# Shaping a nanobody against a bacterial methylase

The target is a bacterial methylase involved in ubiquinone/menaquinone biosynthesis, or possibly one domain of it. The site consists mostly of helices and loops and mixes nonpolar with charged residues.

Target sequence: MSKMKFPLPWQYDEFQQVGKDYGIPTEVEVYDSSHADFRDIEKESNAVLDLLNLKTNDVVIDFGAGTGTFAIQAAIRGLKVYAVDVSPTMLEYAKTKAAQAGVSNITFCHGGFLSYEHPDESVDAITTTFAFHHLPDFWKGIALGRMNRMLKPGGQFYIHDVIIQGRHAVDNIAAFIEKQAAAGGDFLREDAEGHFRDEFSTYDWIFEGLLSRNGFTITSQQIEDGVMGTYLCSKGTPKNKISKTFVRSDGSTE

The binder is a 120-residue nanobody, whose framework supports the loops CDR1, CDR2 and CDR3.

Starting sequence: EVQLVESGGGVVQPGGSLRLSCAASGFTFRIATLYWYRQAAGIERELIASIAMNGKTKYVDSVKGRFTISRDNSENTMYLQMNSLRAEDTGLYYCAARIDTTLFRPSFYWGQGTLVTVSS

Computed backbone of the complex, before any changes:
């Protein structure tokens, strides 16, 4: 079925985001600031690795690797890591941080969900955090199919991203934007508004449909405040029953 | 639009002092981590000091004890006090900001730089 050669003339340009302010300096700083003021990405990364329960020499791909914190923590555990990002600037950050951390079991790859090539059925886990919302839904489907083919049977897919719970969507988005404004004023308000205006976050029921139609079974999920989704999936049919829990901003479930 | 504007550079003799300023606009200053970098001719930029939103500071060994980074959130301005200047401190000094959000990738912003020349 997929006999056409990629990239197609009409393929979505996943590299267009590289021109944003995030990653344009000619010199990349790898000197960590304290994440205790905002987020502890190292702690978050280790929680994901604990959840995945991978073994030494297992293979993991991190799409949207950013400054490389997850990839470095995975490498410290003895995993074989492929850190994939569309930004050459972010990859240079990650390379320098990895060298400073004394890890060498990371391959840094310039590419994205639609362009990175990897052998079929060779990967134990794929992770992505706050990168998938850059793709329109059709291309999310293509990306999921590509990632599913890369995974070994029973391989795992982890995603943490903006996923909009269908019930009360408008109210939940408004409440989330006000929460950002309370934390960081108009700057964070406008950043959050821009996300919902211009990026491709979608409904939980659309995203879950894309997962199932691309060969993924959801093994665990949570949607915090109706807009912040965390999904763990397996390729194929899981041995355990699928757990499905929806969490609203007030802690209620539907 | 995010802007970072350095000032206070100039020519000074060895052993002298200068105070650099970085005036910021277009973002919520209090949530940023702020940095000073320098670049000597023919060399890549190097980080020399940083200050987190909670005021925690870090310095590279070559400037520790001589340079002091500080921030004034009410004026949206970061400072670098440089004492006991040496010829090797000569270069273009940049301020930079890193802004982290809960949802999105960190963003980095740079100033245009201010020249410091230490010569007898």
């Amino acid at each position: 079925m997929s006999k056409m050669k990629f990239p197609l003339p009409w393929q979505y340009d996943e590299f267009q985001q590289v021109g944003k302010d995030y990653g344009i300096p000619t010199e990349v700083e790898v000197y960590d600031s304290s994440h205790a003021d905002f987020r502890d990405i190292e702690k978050e990364s280790n929680a994901v690795l604990d959840l995945l329960n991978l073994k030494t020499n297992d293979v993991v791909i991190d799409f949207g690797a950013g400054t490389g914190t997850f990839a470095i923590q995975a490498a410290i555990r003895g995993l074989k890591v492929y850190a994939v990002d569309v930004s050459p600037t972010m990859l240079e950050y990650a390379k320098t941080k990895a060298a400073q951390a004394g890890v060498s079991n990371i391959t840094f790859c310039h590419g994205g969900f639609l362009s990175y090539e990897h052998p079929d059925e060779s990967v134990d886990a794929i992770t992505t955090t706050f990168a998938f919302h850059h793709l329109p839904d059709f291309w999310k489907g293509i990306a999921l199919g590509r990632m599913n083919r890369m995974l070994k049977p029973g391989g795992q897919f982890y995603i943490h991203d903006v996923i909009i719970q269908g019930r009360h969507a408008v109210d939940n988005i408004a409440a989330f934007i006000e929460k950002q404004a309370a934390a960081g004023g108009d700057f964070l308000r406008e950043d959050a508004e821009g996300h919902f205006r211009d990026e491709f976050s979608t409904y939980d029921w659309i995203f879950e449909g894309l997962l199932s139609r691309n060969g993924f079974t959801i093994t665990s999920q949570q949607i915090e405040d109706g807009v912040m989704g965390t999904y763990l999936c397996s390729k194929g049919t899981p041995k355990n029953k699928i757990s499905k829990t929806f969490v609203r901003s007030d802690g209620s479930t539907e | 639009e995010v802007q970072l504007v350095e000032s206070g550079g100039g020519v000074v003799q060895p052993g002298g002092s200068l105070r650099l300023s970085c005036a910021a606009s277009g973002f919520t200053f209090r949530i940023a981590t702020l940095y000073w970098y320098r670049q000597a001719a023919g060399i890549e930029r190097e980080l020399i000091a940083s200050i987190a939103m909670n005021g925690k500071t870090k310095y590279v060994d070559s400037v520790k004890g001589r340079f002091t980074i500080s921030r004034d959130n009410s004026e949206n301005t970061m400072y670098l006090q440089m004492n006991s200047l040496r010829a090797e401190d000569t270069g273009l000094y940049y301020c930079a900001a890193r802004i982290d959000t809960t949802l999105f990738r960190p963003s980095f912003y740079w100033g245009q730089g201010t020249l410091v020349t230490v010569s007898s």

Every structure and binding verdict here comes from computation, not experiment. Each round makes substitutions in the reference, the best design so far. Residues are numbered sequentially along each chain, not by an antibody scheme.

## Round 1: T28I

T28I replaces a CDR1 threonine whose contacts are unknown, since the starting design has no reliable pose. Would it change binding relative to the reference?

Prediction: Yes, binding is weaker. The variant cannot be placed reliably either, so no contact explains the loss.

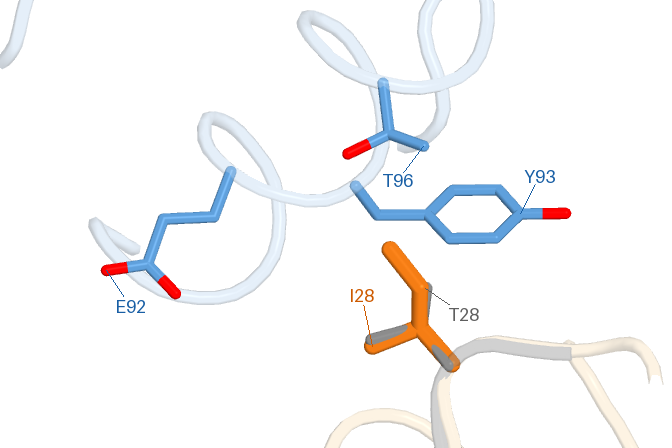
T28I near target E92, Y93 and T96 (blue), with the old side chain gray, the new one orange and the old binder overlaid on the new pose. Dashes in these pictures mark polar contacts in a single prediction; some don't hold up in repeat predictions, and the text doesn't count them.

## Round 2: N54Y

N54Y puts an aromatic ring in CDR2, replacing an asparagine with no known partner. Would one anticipate poorer binding than the reference's?

Prediction: Yes, weaker binding is anticipated. The pose remains uncertain, as does the cause.

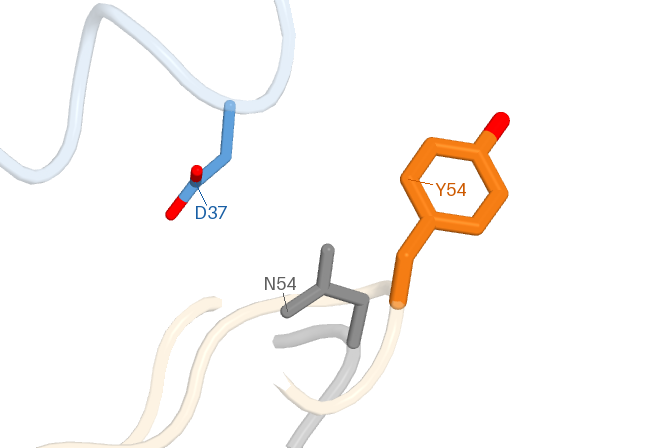
N54Y beside target D37.

## Round 3: L103Y and S107I

Both substitutions enlarge CDR3 side chains whose contacts are unresolved. Does the variant gain or lose affinity?

Prediction: It loses affinity. Without a dependable pose, neither substitution can be singled out.

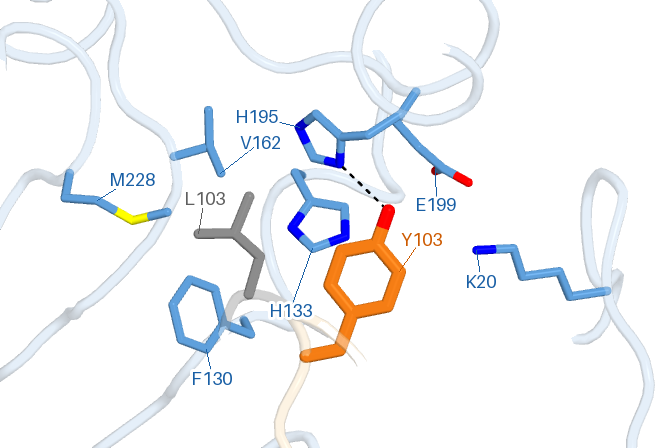
L103Y among target residues including F130, H133, V162 and H195.

## Round 4: S50F and I99L

S50F adds a ring in CDR2, and I99L moves a side-chain branch in CDR3. Neither old residue has established contacts. Can the pair be regarded as beneficial?

Prediction: No, it is detrimental. No trustworthy pose emerges to show why, and the starting design remains the reference.

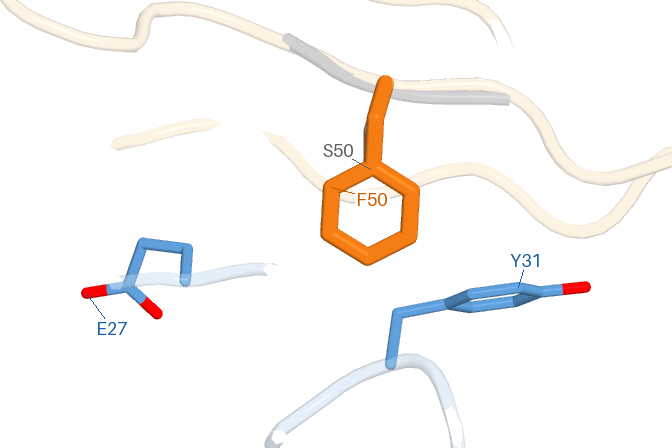
S50F with target E27 and Y31, the old binder overlaid on the new pose.

## Round 5: F104G

F104G removes a CDR3 ring whose partners are unknown. What affinity change is expected?

Prediction: An increase, and this variant becomes the reference. The binder now takes a definite pose, with G104 just grazing target R39. Since glycine contributes so little contact, reduced bulk or greater backbone freedom may be letting CDR3 settle.

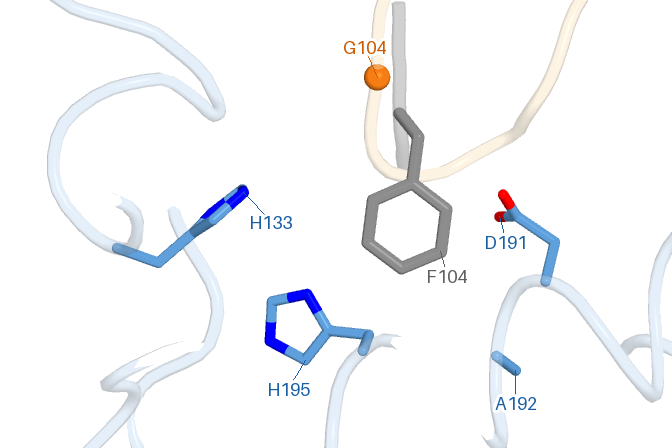
F104G with target H133, D191, A192 and H195.

## Round 6: T28I and T102V

In CDR1, T28 rests on target G184 and hydrogen-bonds to its backbone. In CDR3, T102 packs against and hydrogen-bonds to target Q180, while its backbone bonds to target R39. Which way does binding move with T28I and T102V?

Prediction: Sharply downward, so the reference stands. The pose becomes unreliable. Both hydroxyls are gone, but whether that causes the drop is unclear.

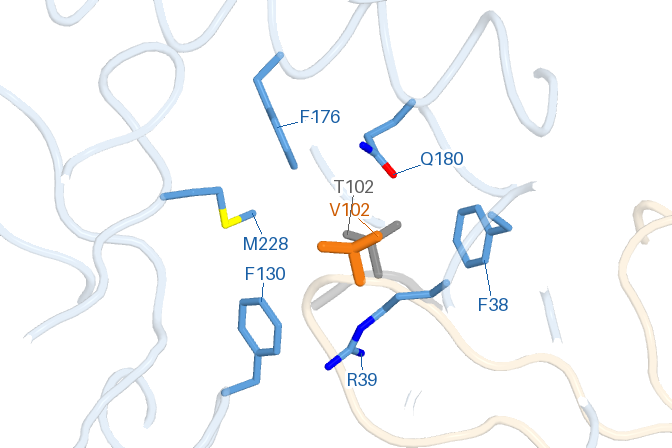
T102V among target residues including R39, F176 and Q180.

## Round 7: K56R, T102V and P106L

K56 in CDR2 brushes target Y31. In CDR3, T102 bonds to target R39 and Q180, and P106 lies against target T67. Would K56R, T102V and P106L together alter binding?

Prediction: Yes, binding is stronger, and all three are carried forward. V102 packs against target F176, L106 skims target T67 and M90, and R56 sits near the like charge of target R39. Binder L103 moves from target F130 and V162 to A192, while binder R105 switches its salt bridge from target D85 to D191. A better-seated CDR3 may explain the gain.

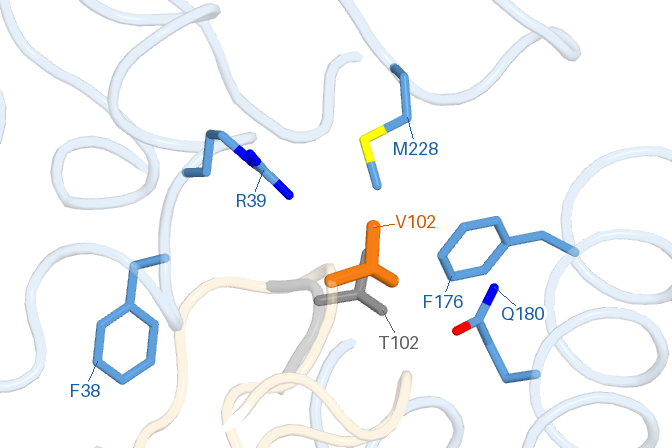
T102V with target F38, R39, F176, Q180 and M228.

## Round 8: T28I and F29V

Both substitutions lie in CDR1, where T28 hydrogen-bonds to the backbone of target G184 and F29 has no consistent partner. Would one anticipate poorer binding?

Prediction: No, much better binding, and the pair joins the reference. I28 rests on target G184, V29 makes no lasting contact, and framework V2 gains packing against target F187. T28I fared badly in rounds 1 and 6, so its effect may depend on F29V or the altered CDR3.

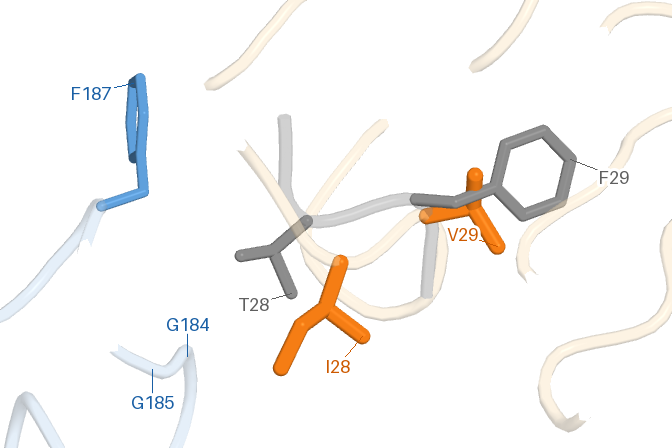
T28I and F29V with target G184, G185 and F187.

## Round 9: I31Y, M53L and V102F

I31 in CDR1 packs against target G184 and L188, M53 in CDR2 grazes target D37, and V102 in CDR3 meets target F176 and M228. Do I31Y, M53L and V102F gain or lose affinity?

Prediction: They lose a great deal and are dropped. Binder Y31 meets target A183 and G184, L53 brushes target A36, and F102 reaches target F176, Q180, A192 and H195. The pose shifts: binder L103 and R105 gain contacts, but F27, L47 and R98 lose theirs with target F187, Y31 and Y93, respectively. The larger rings may displace the binder.

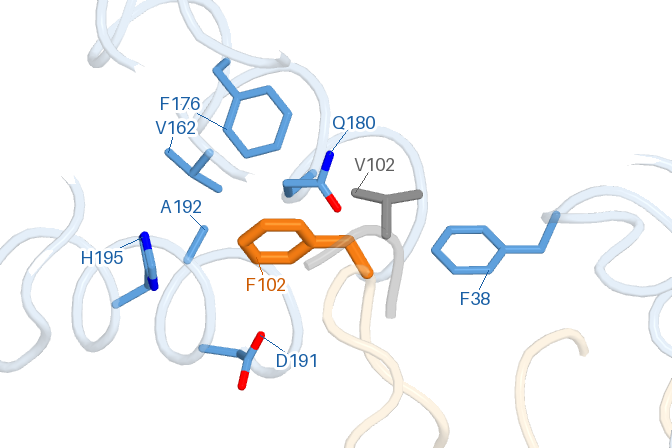
V102F among target residues including F176, Q180, A192 and H195.

## Round 10: I31Y and R105K

I31 in CDR1 lies against target G184 and L188, and R105 in CDR3 forms a salt bridge with target D191. Can I31Y with R105K be considered beneficial?

Prediction: No, it is severely detrimental and is not kept. No reliable pose remains. Tyrosine may be too bulky, or lysine, although still positive, may lack arginine's reach and bonding geometry.

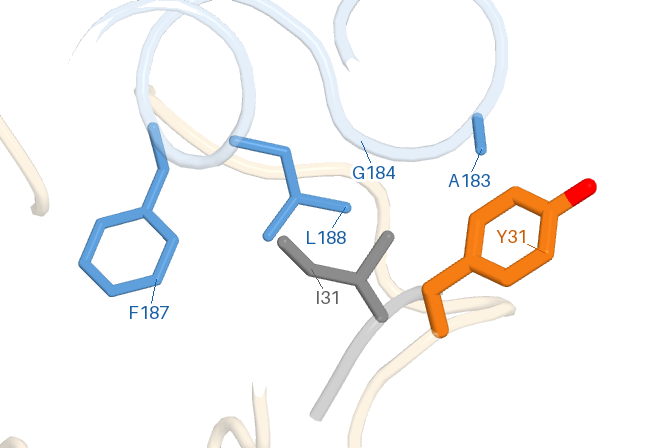
I31Y with target A183, G184, F187 and L188.

## Round 11: I28W and I99F

I28 in CDR1 contacts target G184, and I99 in CDR3 contacts target F187. What affinity change is expected when I28W and I99F make both aromatic?

Prediction: A decrease, so both isoleucines stay. W28 spreads over target A183, G184 and G185, and F99 still meets target F187. Binder K58 gains a salt bridge with target D32, but binder T101 loses its packing on target L188. The extra bulk may disturb the neighboring fit.

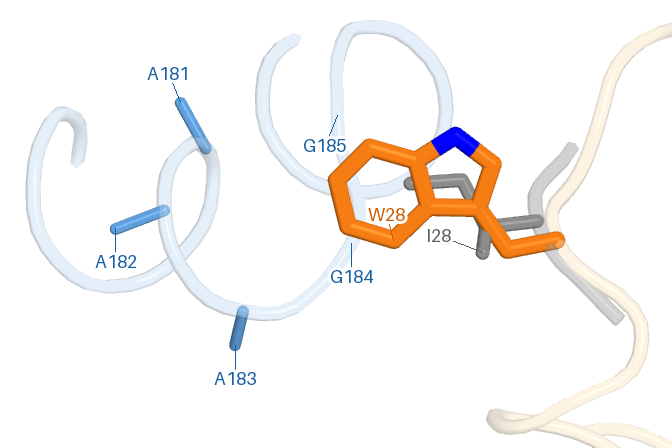
I28W along target A181 to G185.

## Round 12: R56K

R56K restores the original lysine in CDR2, where arginine only brushes target H35 and A36. In which direction, if any, does binding move?

Prediction: There is essentially no change, and the reference keeps R56. K56 has no regular target contact, while binder K58 gains packing against target Y31. This suggests that the gain in round 7 comes mainly from the CDR3 substitutions.

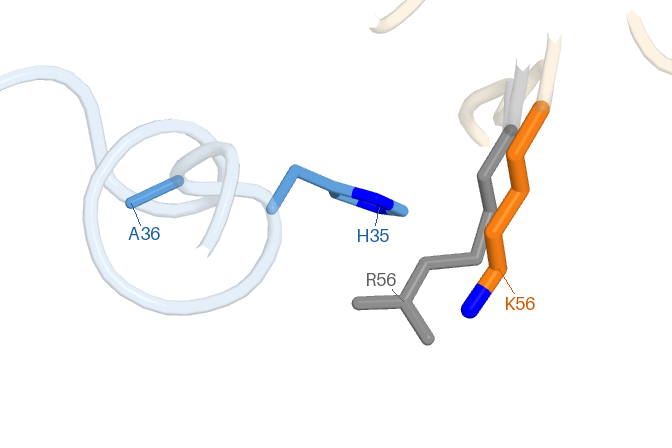
R56K with target H35 and A36.

## Round 13: V29F and T33A

In CDR1, V29 has no stable target contact and T33 lightly touches target D37. Would V29F and T33A make the binder bind any differently?

Prediction: Yes, far more weakly, and both are discarded. The pose becomes uncertain, which such sparse contacts do not explain. Together with round 8, this hints that valine at binder position 29 supports the loop's shape, though T33A could also be responsible.

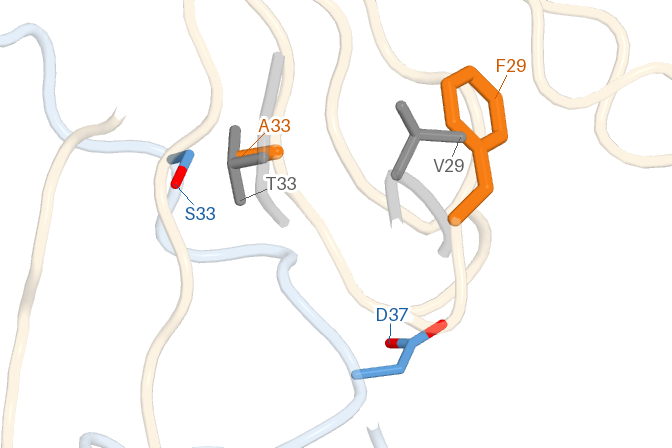
T33A and V29F with target S33 and D37.

## Round 14: D100G

D100G removes a CDR3 aspartate that only grazes target F38. Would one anticipate poorer binding than the reference's?

Prediction: Yes, much weaker binding, so D100 stays. G100 still grazes target F38, and binder I31 now packs there. However, binder R98 loses its hydrogen bond to target Y93, and binder L106 its packing against target M90. The aspartate probably helps hold CDR3 in shape.

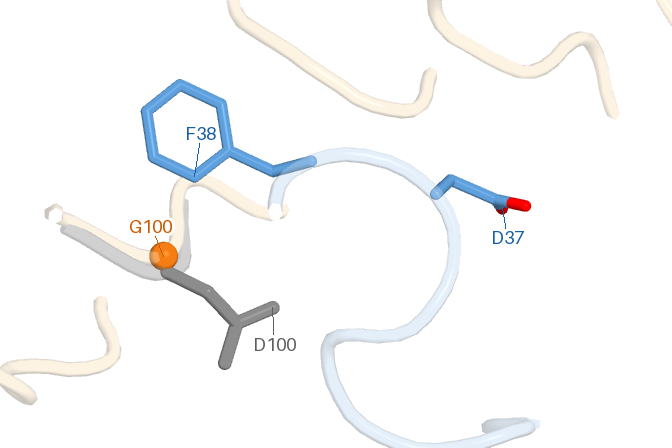
D100G with target D37 and F38.

## Round 15: I31W, R105H and L106I

I31 in CDR1 rests on target G184 and L188. In CDR3, R105 pairs with target D191, and L106 packs against target I24 and M90. Is affinity gained or lost with I31W, R105H and L106I?

Prediction: Much is lost, and the reference holds. The variant cannot be placed confidently. Tryptophan's bulk, histidine's largely absent charge and isoleucine's different branching are all possible causes.

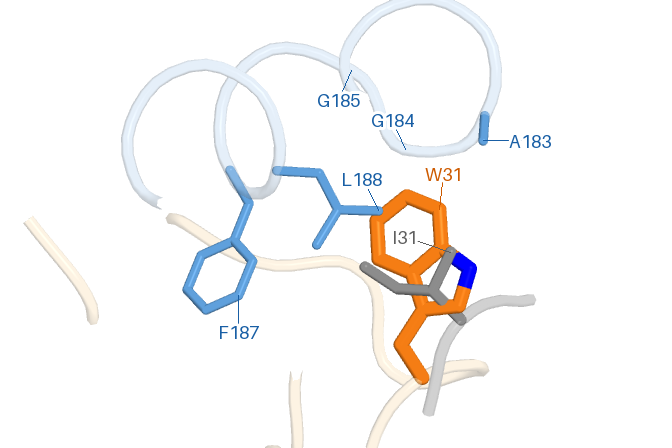
I31W with target A183, G184, G185, F187 and L188.

## Round 16: T33S, D100I and R105Y

T33 in CDR1 skims target D37. In CDR3, D100 skims target F38 and R105 bridges to target D191. Can T33S, D100I and R105Y be regarded as beneficial?

Prediction: No, they are strongly detrimental and are set aside. Binder S33 still brushes target D37, and I100 packs against target D37 and I41. Y105 hydrogen-bonds to target H133 and H195 and lies against D191. These contacts may not make up for the lost salt bridge or the aspartate's inferred structural role.

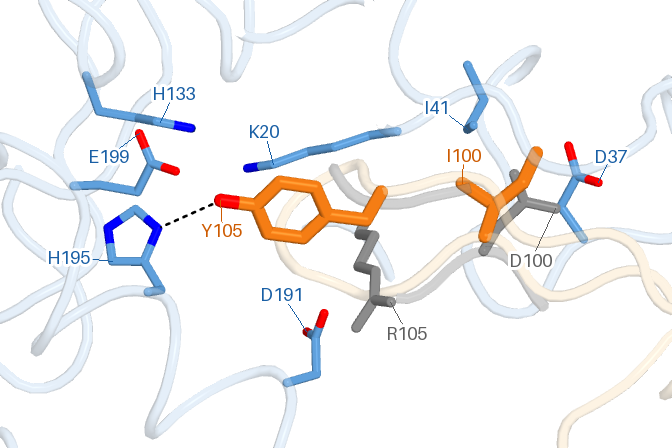
R105Y and D100I among target residues including D37, I41, H133, D191 and H195.

## What the target wants from a binder

The best design comes from round 8 and carries T28I, F29V, K56R, T102V, F104G and P106L. It is predicted to bind far better than the start, with moderate confidence in its modelled interface.

Final sequence: EVQLVESGGGVVQPGGSLRLSCAASGFIVRIATLYWYRQAAGIERELIASIAMNGRTKYVDSVKGRFTISRDNSENTMYLQMNSLRAEDTGLYYCAARIDTVLGRLSFYWGQGTLVTVSS

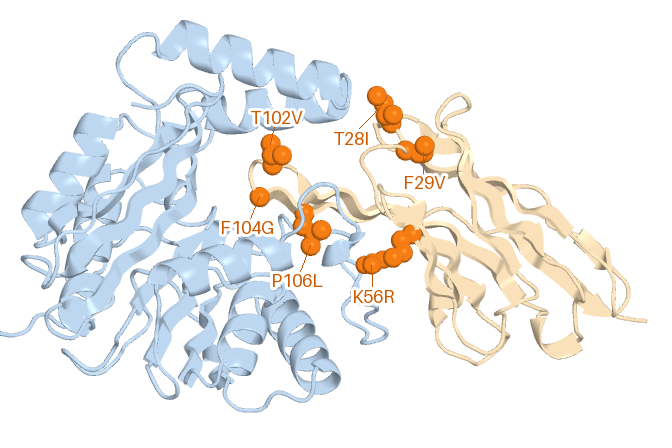
The final complex, with the target pale blue, the binder pale orange and side chains that differ from the start as orange spheres.

The predictions favor a largely nonpolar interface led by CDR3. Binder V102 and L103 share target F176, while binder L106 and F108 share target I24. Binder V2, F27, I99 and Y109 gather around target F187, binder I28 and I31 cover target G184, and framework L47 and V60 meet target Y31. Polar links join binder T101 and R105 to target D191, binder R98 to target Y93, and binder R30 and W110 to the target backbone.

Within the binder, the predictions favor aliphatic side chains at 28, 29, 31, 99, 102 and 106 and arginine at 105, although that evidence comes from combined substitutions. Single substitutions support glycine over phenylalanine at 104, aspartate over glycine at 100, and either lysine or arginine at 56. The predictions argue against aromatic rings at 28, 29, 31, 99 and 102, against replacing R105, and against assuming that a residue with little target contact is free to change.